# Changing a minibinder against DegU

The target is the transcriptional regulatory protein DegU from Halomonas, possibly a single domain of it.

Target sequence: MIKVLVVEDHAFMRDMLQEFIDQEEDLEVCETVESGEVALESLKEMTPDLVLVDLSLGGINGLDLIKSIKVKYPAMKCAILSGHGERHYVDQAFEAGAEGYILKGDPDELPGSIRQMMQGRRYVSKTL

Starting minibinder: QERRRRRLLFALLLAELKRLKARLRERGLATREVLSLLIQAEFAIQTGDVETYERLIERIRRAQ

The two are predicted to dock like this:
Amino acid sequence: MIKVLVVEDHAFMRDMLQEFIDQEEDLEVCETVESGEVALESLKEMTPDLVLVDLSLGGINGLDLIKSIKVKYPAMKCAILSGHGERHYVDQAFEAGAEGYILKGDPDELPGSIRQMMQGRRYVSKTL
Amino acid sequence: QERRRRRLLFALLLAELKRLKARLRERGLATREVLSLLIQAEFAIQTGDVETYERLIERIRRAQ
Repeated sequence: MIKVLVVEDHAFMRDMLQEFIDQEEDLEVCETVESGEVALESLKEMTPDLVLVDLSLGGINGLDLIKSIKVKYPAMKCAILSGHGERHYVDQAFEAGAEGYILKGDPDELPGSIRQMMQGRRYVSKTL
Repeated sequence: QERRRRRLLFALLLAELKRLKARLRERGLATREVLSLLIQAEFAIQTGDVETYERLIERIRRAQ
């Protein structure tokens, strides 16, 4: 069972992402949190297999969150879930230490992308 | 004023989307395919893409 921590500040999107990911037999959302600050606190008490981070968080933005996670937990796998399809955001995400960059417009790619990242591969949404 | 009107529209569209999801769950119709369309529809709201939102709602209705 691959355990995913979801970091998303919009409550409706957060709930839908959990329900969507939990449809997969081998995936489970172990927790959803509304901010980068809460995510960092949760990581003190739990160890997900992957942290899925919204790029546009209201507090600590998603790129800075990934940088902070990688300093404290260098082996923690992180991916950006984003509405931005510009290549420079993808480059910034990988510079921050992300293993993947998935577009919110392409959610069907998300389960397969998580599985690839667990195998040690990088993932970028196909339309990029 | 235009920004205020746009925020009000997005709030109304989000409320519509929440009601649609609730009805789909009551009827046992919140399948993986429908959840994918709902995620895309909320993203369309966030980006102000009303045309895409409307197309996605129509697809969800046809999936019923």

The starting design met DegU with two helices. On the first, L14, L17, K18 and K21 gathered around target F12, while K21 and R25 formed salt bridges with target E19. The second laid L35, L38, I39 and E42 across a hydrophobic patch comprising target F12, M13, M16, F20 and P107. At the edges, R32 paired with target E24, S36 hydrogen-bonded to target D108, and F43 rested against target G83, K104 and G105.

All structures and binding changes here were computed by a structure prediction model, not measured. Every change was made to the binder, starting from the best design so far.

## Round 1: L35→M/I39→Y

These changes made predicted binding much weaker. L35 had covered target E19, F20 and Q23, and I39 had sat amid the hydrophobic patch. Tyrosine may have been too bulky there, but the variant had no reliable pose to examine.

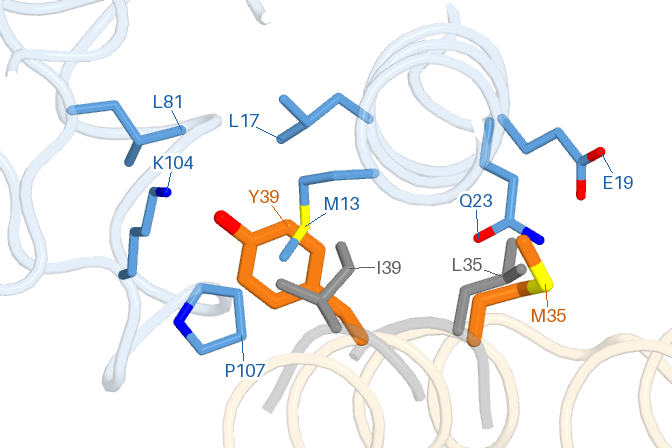
I39→Y and L35→M near target M13, E19, Q23 and P107, with old side chains gray, new ones orange and target residues blue. In every panel, a dashed line is a polar contact in that particular model; a bond that most other predictions lack is treated as absent in the text.

## Round 2: K18→S/R32→F

The modelled interface deteriorated sharply. Serine offers little to replace K18's packing on target F12, and phenylalanine cannot form R32's salt bridge with target E24. The model could not place this variant confidently, so the cause remained uncertain.

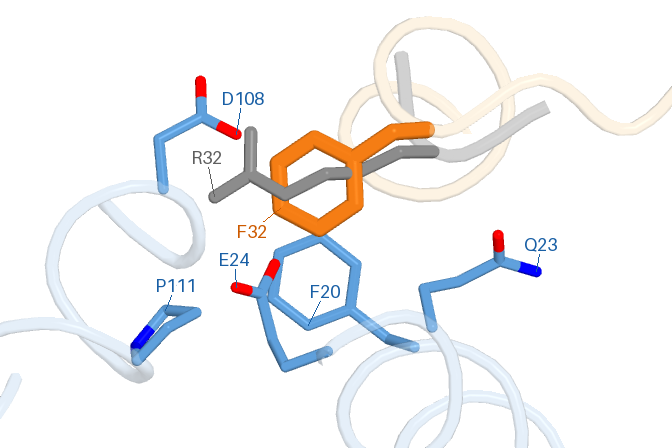
R32→F near target F20, Q23 and E24, with the variant laid onto the earlier design's pose.

## Round 3: K21→R/E42→N

The modelled interaction got stronger, and both changes were carried forward. R21 retained lysine's contacts with target F12, M16 and E19, and also packed on target D15 and hydrogen-bonded to its backbone. N42 moved from target F12 and M13 to M16, while the backbone of binder A30 gained a hydrogen bond to target Q23. Arginine's wider hydrogen-bonding reach may have helped, as may removing a charge from the hydrophobic patch.

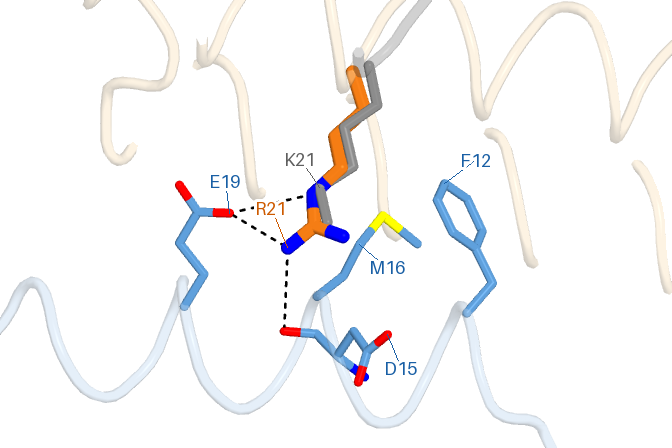
K21→R beside target F12, D15, M16 and E19.

## Round 4: R32→A/L35→K

Predicted binding was about the same, and the pair was not kept. A32 gave up the salt bridge to target E24. K35 still lay along target E19 and F20, and its amine hydrogen-bonded to target Q23. Gain and loss may have cancelled, or both may have been small.

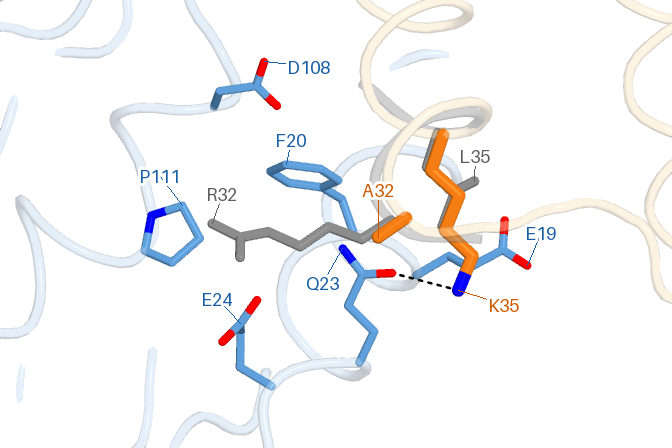
L35→K and R32→A near target E19, F20, Q23 and E24.

## Round 5: R32→A/L35→F/Q40→R/N42→H

This set was predicted to destabilize the complex greatly. F35 added contact with target M16, H42 reached target H10, F12 and M13, and R40 stayed on target P107. However, binder R21 and R25 both lost their salt bridges to target E19, and A32 lacked the one to E24. The added packing apparently did not compensate.

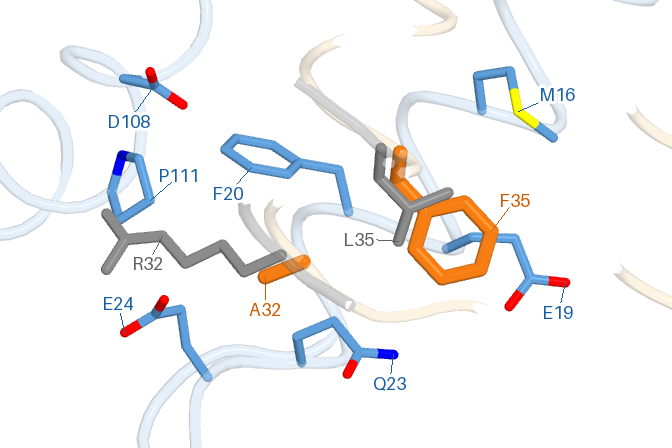
L35→F and R32→A near target M16, E19, F20 and E24.

## Round 6: A30→S/L35→Q/N42→P/F43→M

The variant was far inferior by the score. S30 and Q35 hydrogen-bonded to target E19, but Q35 no longer covered target F20, and M43 kept only target K104 of phenylalanine's partners. Proline, which lacks a backbone amide hydrogen, may also have strained the second helix.

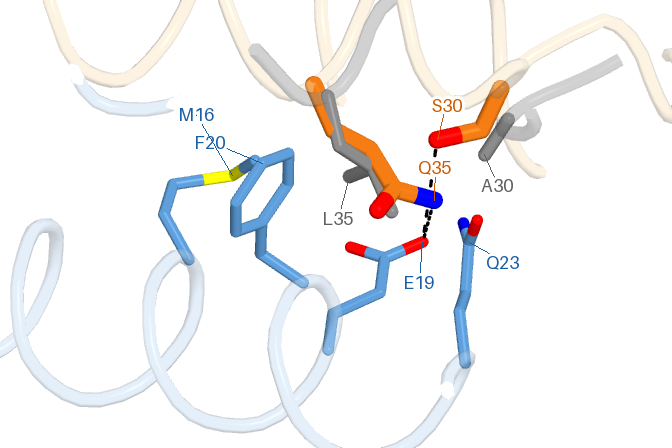
L35→Q and A30→S near target M16, E19, F20 and Q23.

## Round 7: R21→N/I39→W

Predicted binding weakened greatly. The short, neutral N21 touched only target F12, losing the links to D15, M16 and E19. W39 reached further, to target L17, L81 and L110, but left M16. Either the lost salt bridge or the oversized ring could have been responsible.

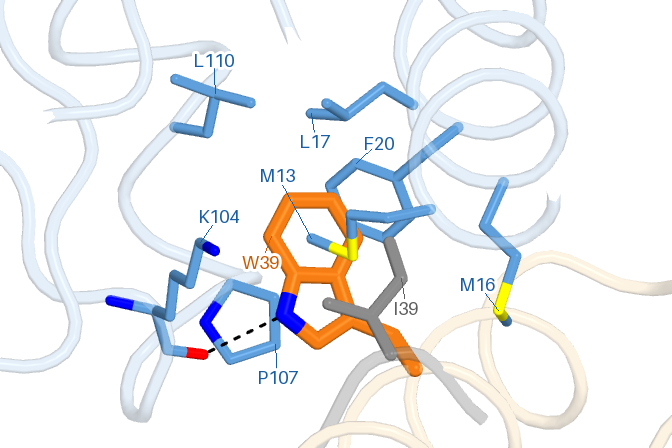
I39→W among target M13, L17, F20, P107 and L110.

## Round 8: L17→M/R32→E

The modelled interaction got much weaker. Binder M17 packed on target F12 as leucine had, whereas E32 put a negative charge beside target E24. Replacing attraction with repulsion was a plausible cause, although the methionine may have contributed.

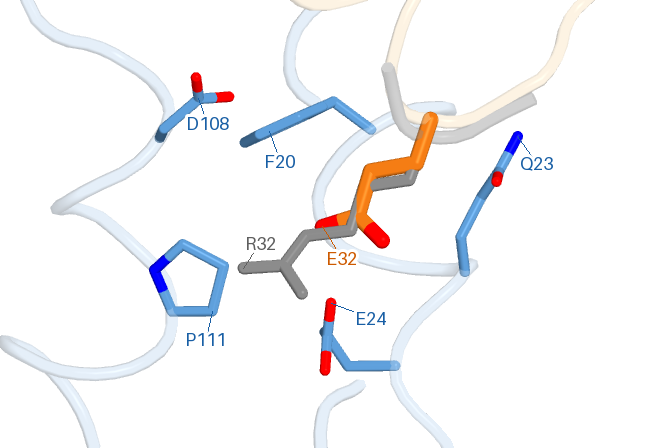
R32→E near target F20, Q23 and E24.

## Round 9: I39→V/Q40→M

The modelled interface deteriorated badly. M40 preserved the contact with target P107, but V39, one carbon smaller than isoleucine, no longer reached target M16 or F20. The centre of the patch was probably underfilled.

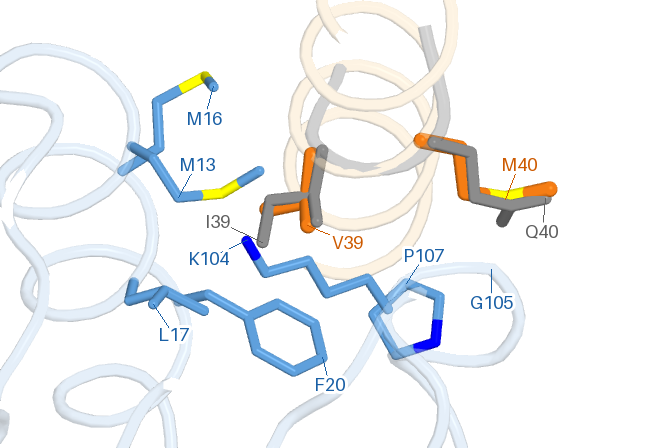
I39→V and Q40→M near target M13, M16, F20 and P107.

## Round 10: L17→I/A30→L/L35→F/S36→G

Together these made predicted binding far weaker. Binder I17 and L30 preserved the old contacts, and F35 added target M16. G36 lost serine's hydrogen bond to target D108, and glycine may have loosened the helix. Binder R32 also came near the like-charged target R115.

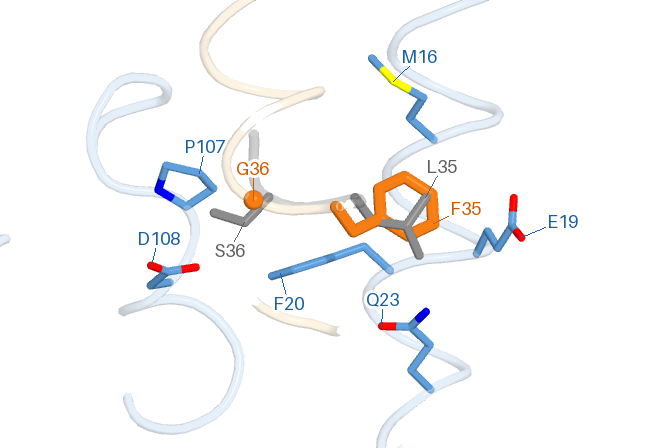
L35→F and S36→G near target M16, F20, Q23 and D108.

## Round 11: R32→K/T52→E

The score was essentially unchanged, so neither change was adopted. K32 left target F20 but maintained the salt bridge with E24, suggesting that either basic residue could serve. Position 52, on the third helix, had no lasting target contact before or after.

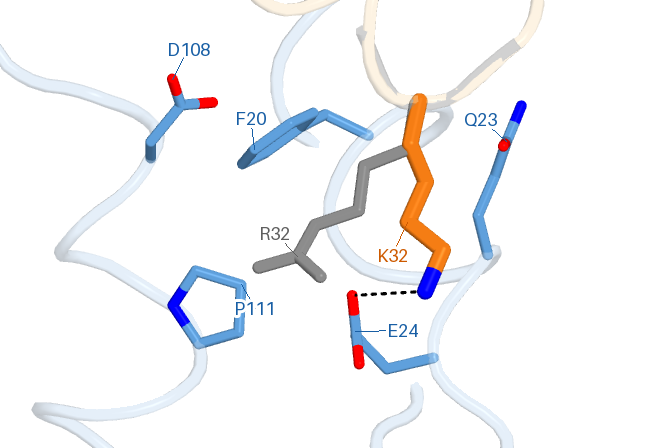
R32→K near target F20, Q23 and E24.

## Round 12: S36→W/I39→S

The pair was predicted to destabilize the complex severely. It exchanged a small hydrogen-bonding partner of target D108 for a large ring, and the central hydrophobic side chain for a small polar one. Both were plausible liabilities, but no dependable pose emerged.

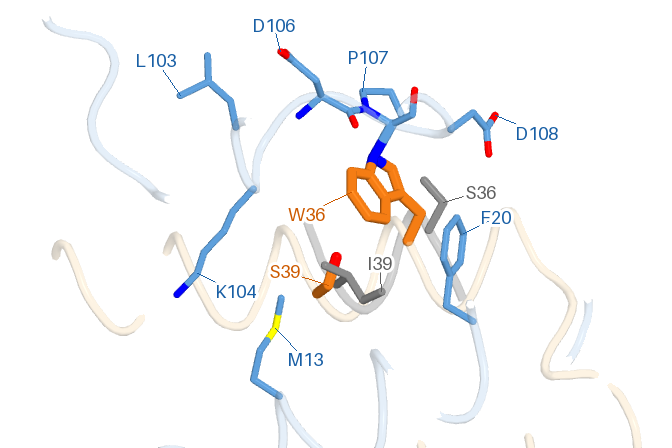
S36→W and I39→S near target M13, F20, P107 and D108.

## Round 13: R25→F/L35→F/I39→V/Q46→F

The modelled interaction became far weaker. F25 touched target E19 without a salt bridge, and V39 again fell short of target F20. New packing by F35 on target M16 and F46 on target H10 did not rescue the design.

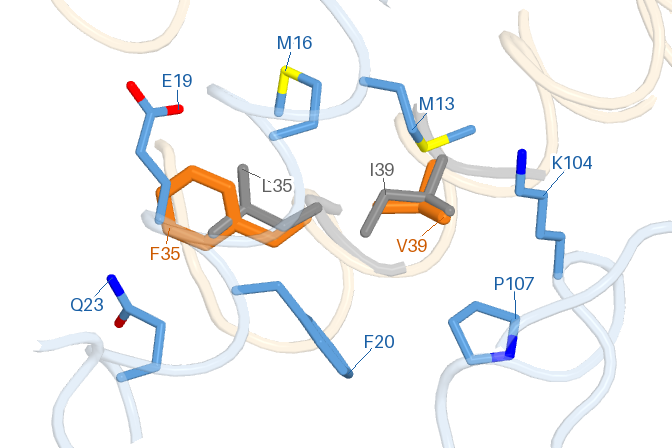
I39→V and L35→F near target M13, M16, F20 and P107.

## Round 14: K18→E/R25→E/R32→A/L38→F

This variant was inferior by the score. E18 stayed on target F12, and F38 packed against target F12 and M16. Meanwhile, E25 faced the like-charged target E19, and A32 lost target F20 and E24. Removing so much positive charge near an acidic surface may have outweighed the packing.

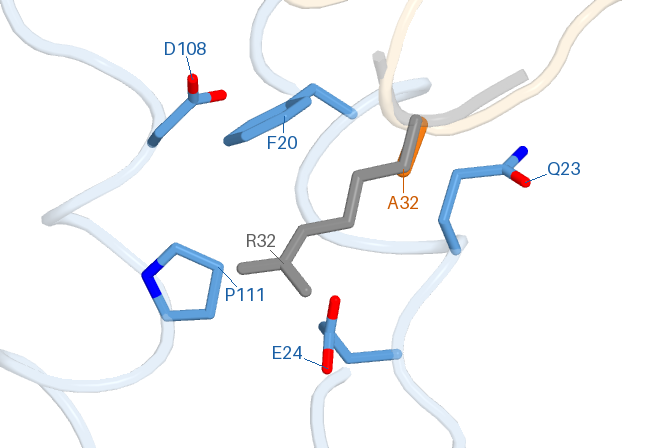
R32→A near target F20, Q23 and E24.

## Round 15: L17→M/R25→S

Predicted binding was weaker. Binder M17 remained on target F12, while S25 only grazed target E19. The missing salt bridge was one possible cause, but methionine's effect could not be separated from it.

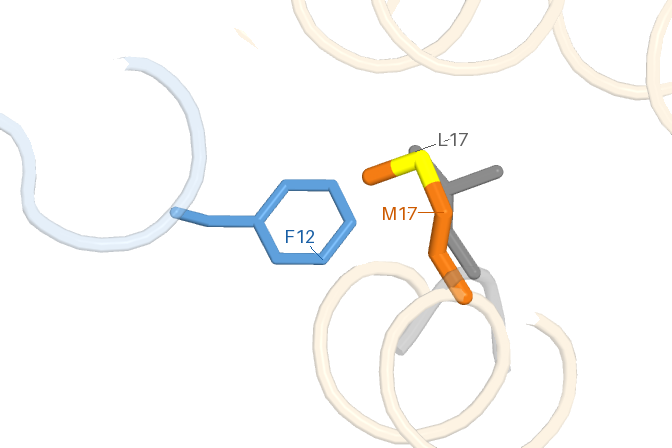
Binder L17→M beside target F12.

## Round 16: L17→R/R25→Y/R32→T/L35→M

The modelled interface deteriorated drastically. These changes put a charge where leucine had met target F12 and removed the arginines paired with target E19 and E24. With the pose unresolved, no single change could be blamed.

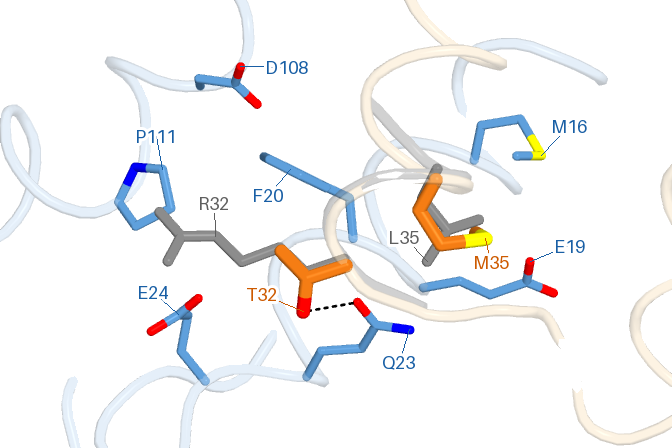
L35→M and R32→T near target E19, F20, Q23 and E24.

## Round 17: R27→K/L35→K/N42→F/F43→V

Predicted binding was stronger, and all four changes were carried forward. F42 left target M16 for H10, F12 and M13, a suitable setting for an aromatic ring. K35 laid its hydrocarbon stem over target M16, E19 and F20 and hydrogen-bonded to Q23. V43 touched only target K104, and position 27 stayed out of the interface. Binder R21 also gained a salt bridge to target D15.

Because L35→K had brought no net gain alongside R32→A, F42 was an attractive explanation, but no variant isolated it.

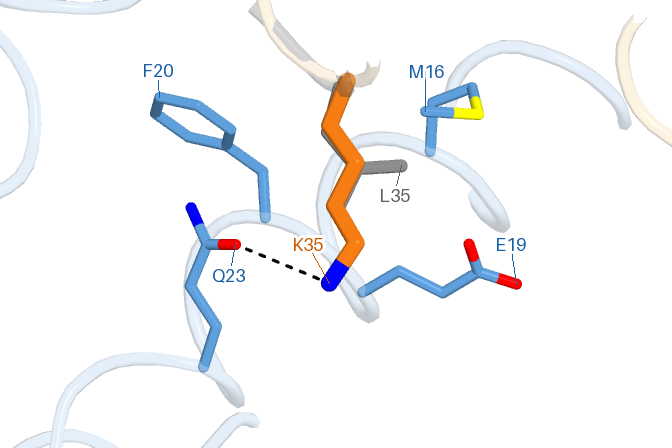
L35→K against target M16, E19, F20 and Q23.

## Round 18: R25→E/E33→P

The modelled interaction held roughly steady, and the pair was not kept. E25 replaced a salt bridge with a like charge near target E19, and P33, like the glutamate before it, made no persistent contact. Binder Q46 gained a hydrogen bond to target K104, while K35 lost its bond to target Q23. The contacts did not fully explain this tolerance, which suggested that R25's salt bridge was dispensable here.

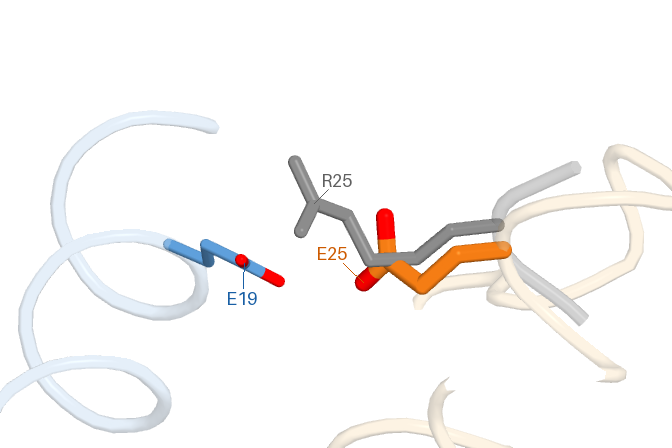
R25→E beside target E19.

## The final design

The best design came from round 17 and differed from the start by K21→R/R27→K/L35→K/E42→F/F43→V. Its interface was confidently modelled, and its predicted binding was far stronger than the starting design's.

Final sequence: QERRRRRLLFALLLAELKRLRARLREKGLATREVKSLLIQAFVAIQTGDVETYERLIERIRRAQ

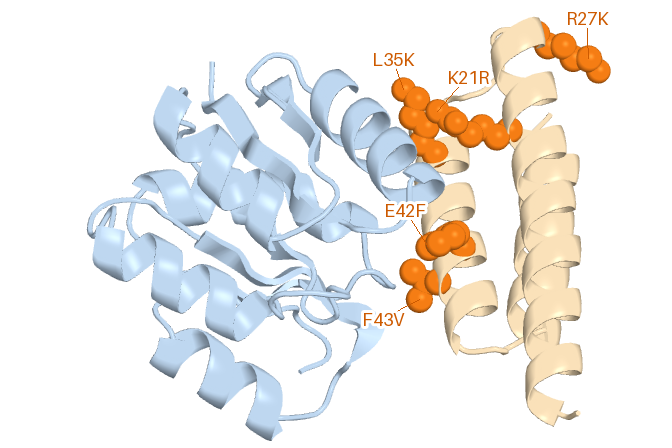
The final complex, with the target pale blue, the binder pale orange and side chains that differ from the start as orange spheres.

## What this target wants from a binder

The predictions favor a closely fitted hydrophobic centre, although changes always came in groups and individual preferences remain inferences. Binder I39 covered target M13, M16, F20 and P107, and every variant with a larger, smaller or polar replacement fared much worse. Around target F12, the favored arrangement was L14, L17 and K18 on one helix and aromatic F42 on the other.

At the acidic rim, the predictions favor long, basic side chains: R21 for target D15 and E19, arginine or lysine at 32 for target E24, and K35 to cover target F20 while reaching Q23. Small, polar S36 suited target D108, whereas position 25 appeared more forgiving.

The predictions argue against resizing I39, placing an acid at 32, putting phenylalanine at 35 or proline at 42, and removing several positive charges together. Extra contacts alone did not ensure stronger predicted binding.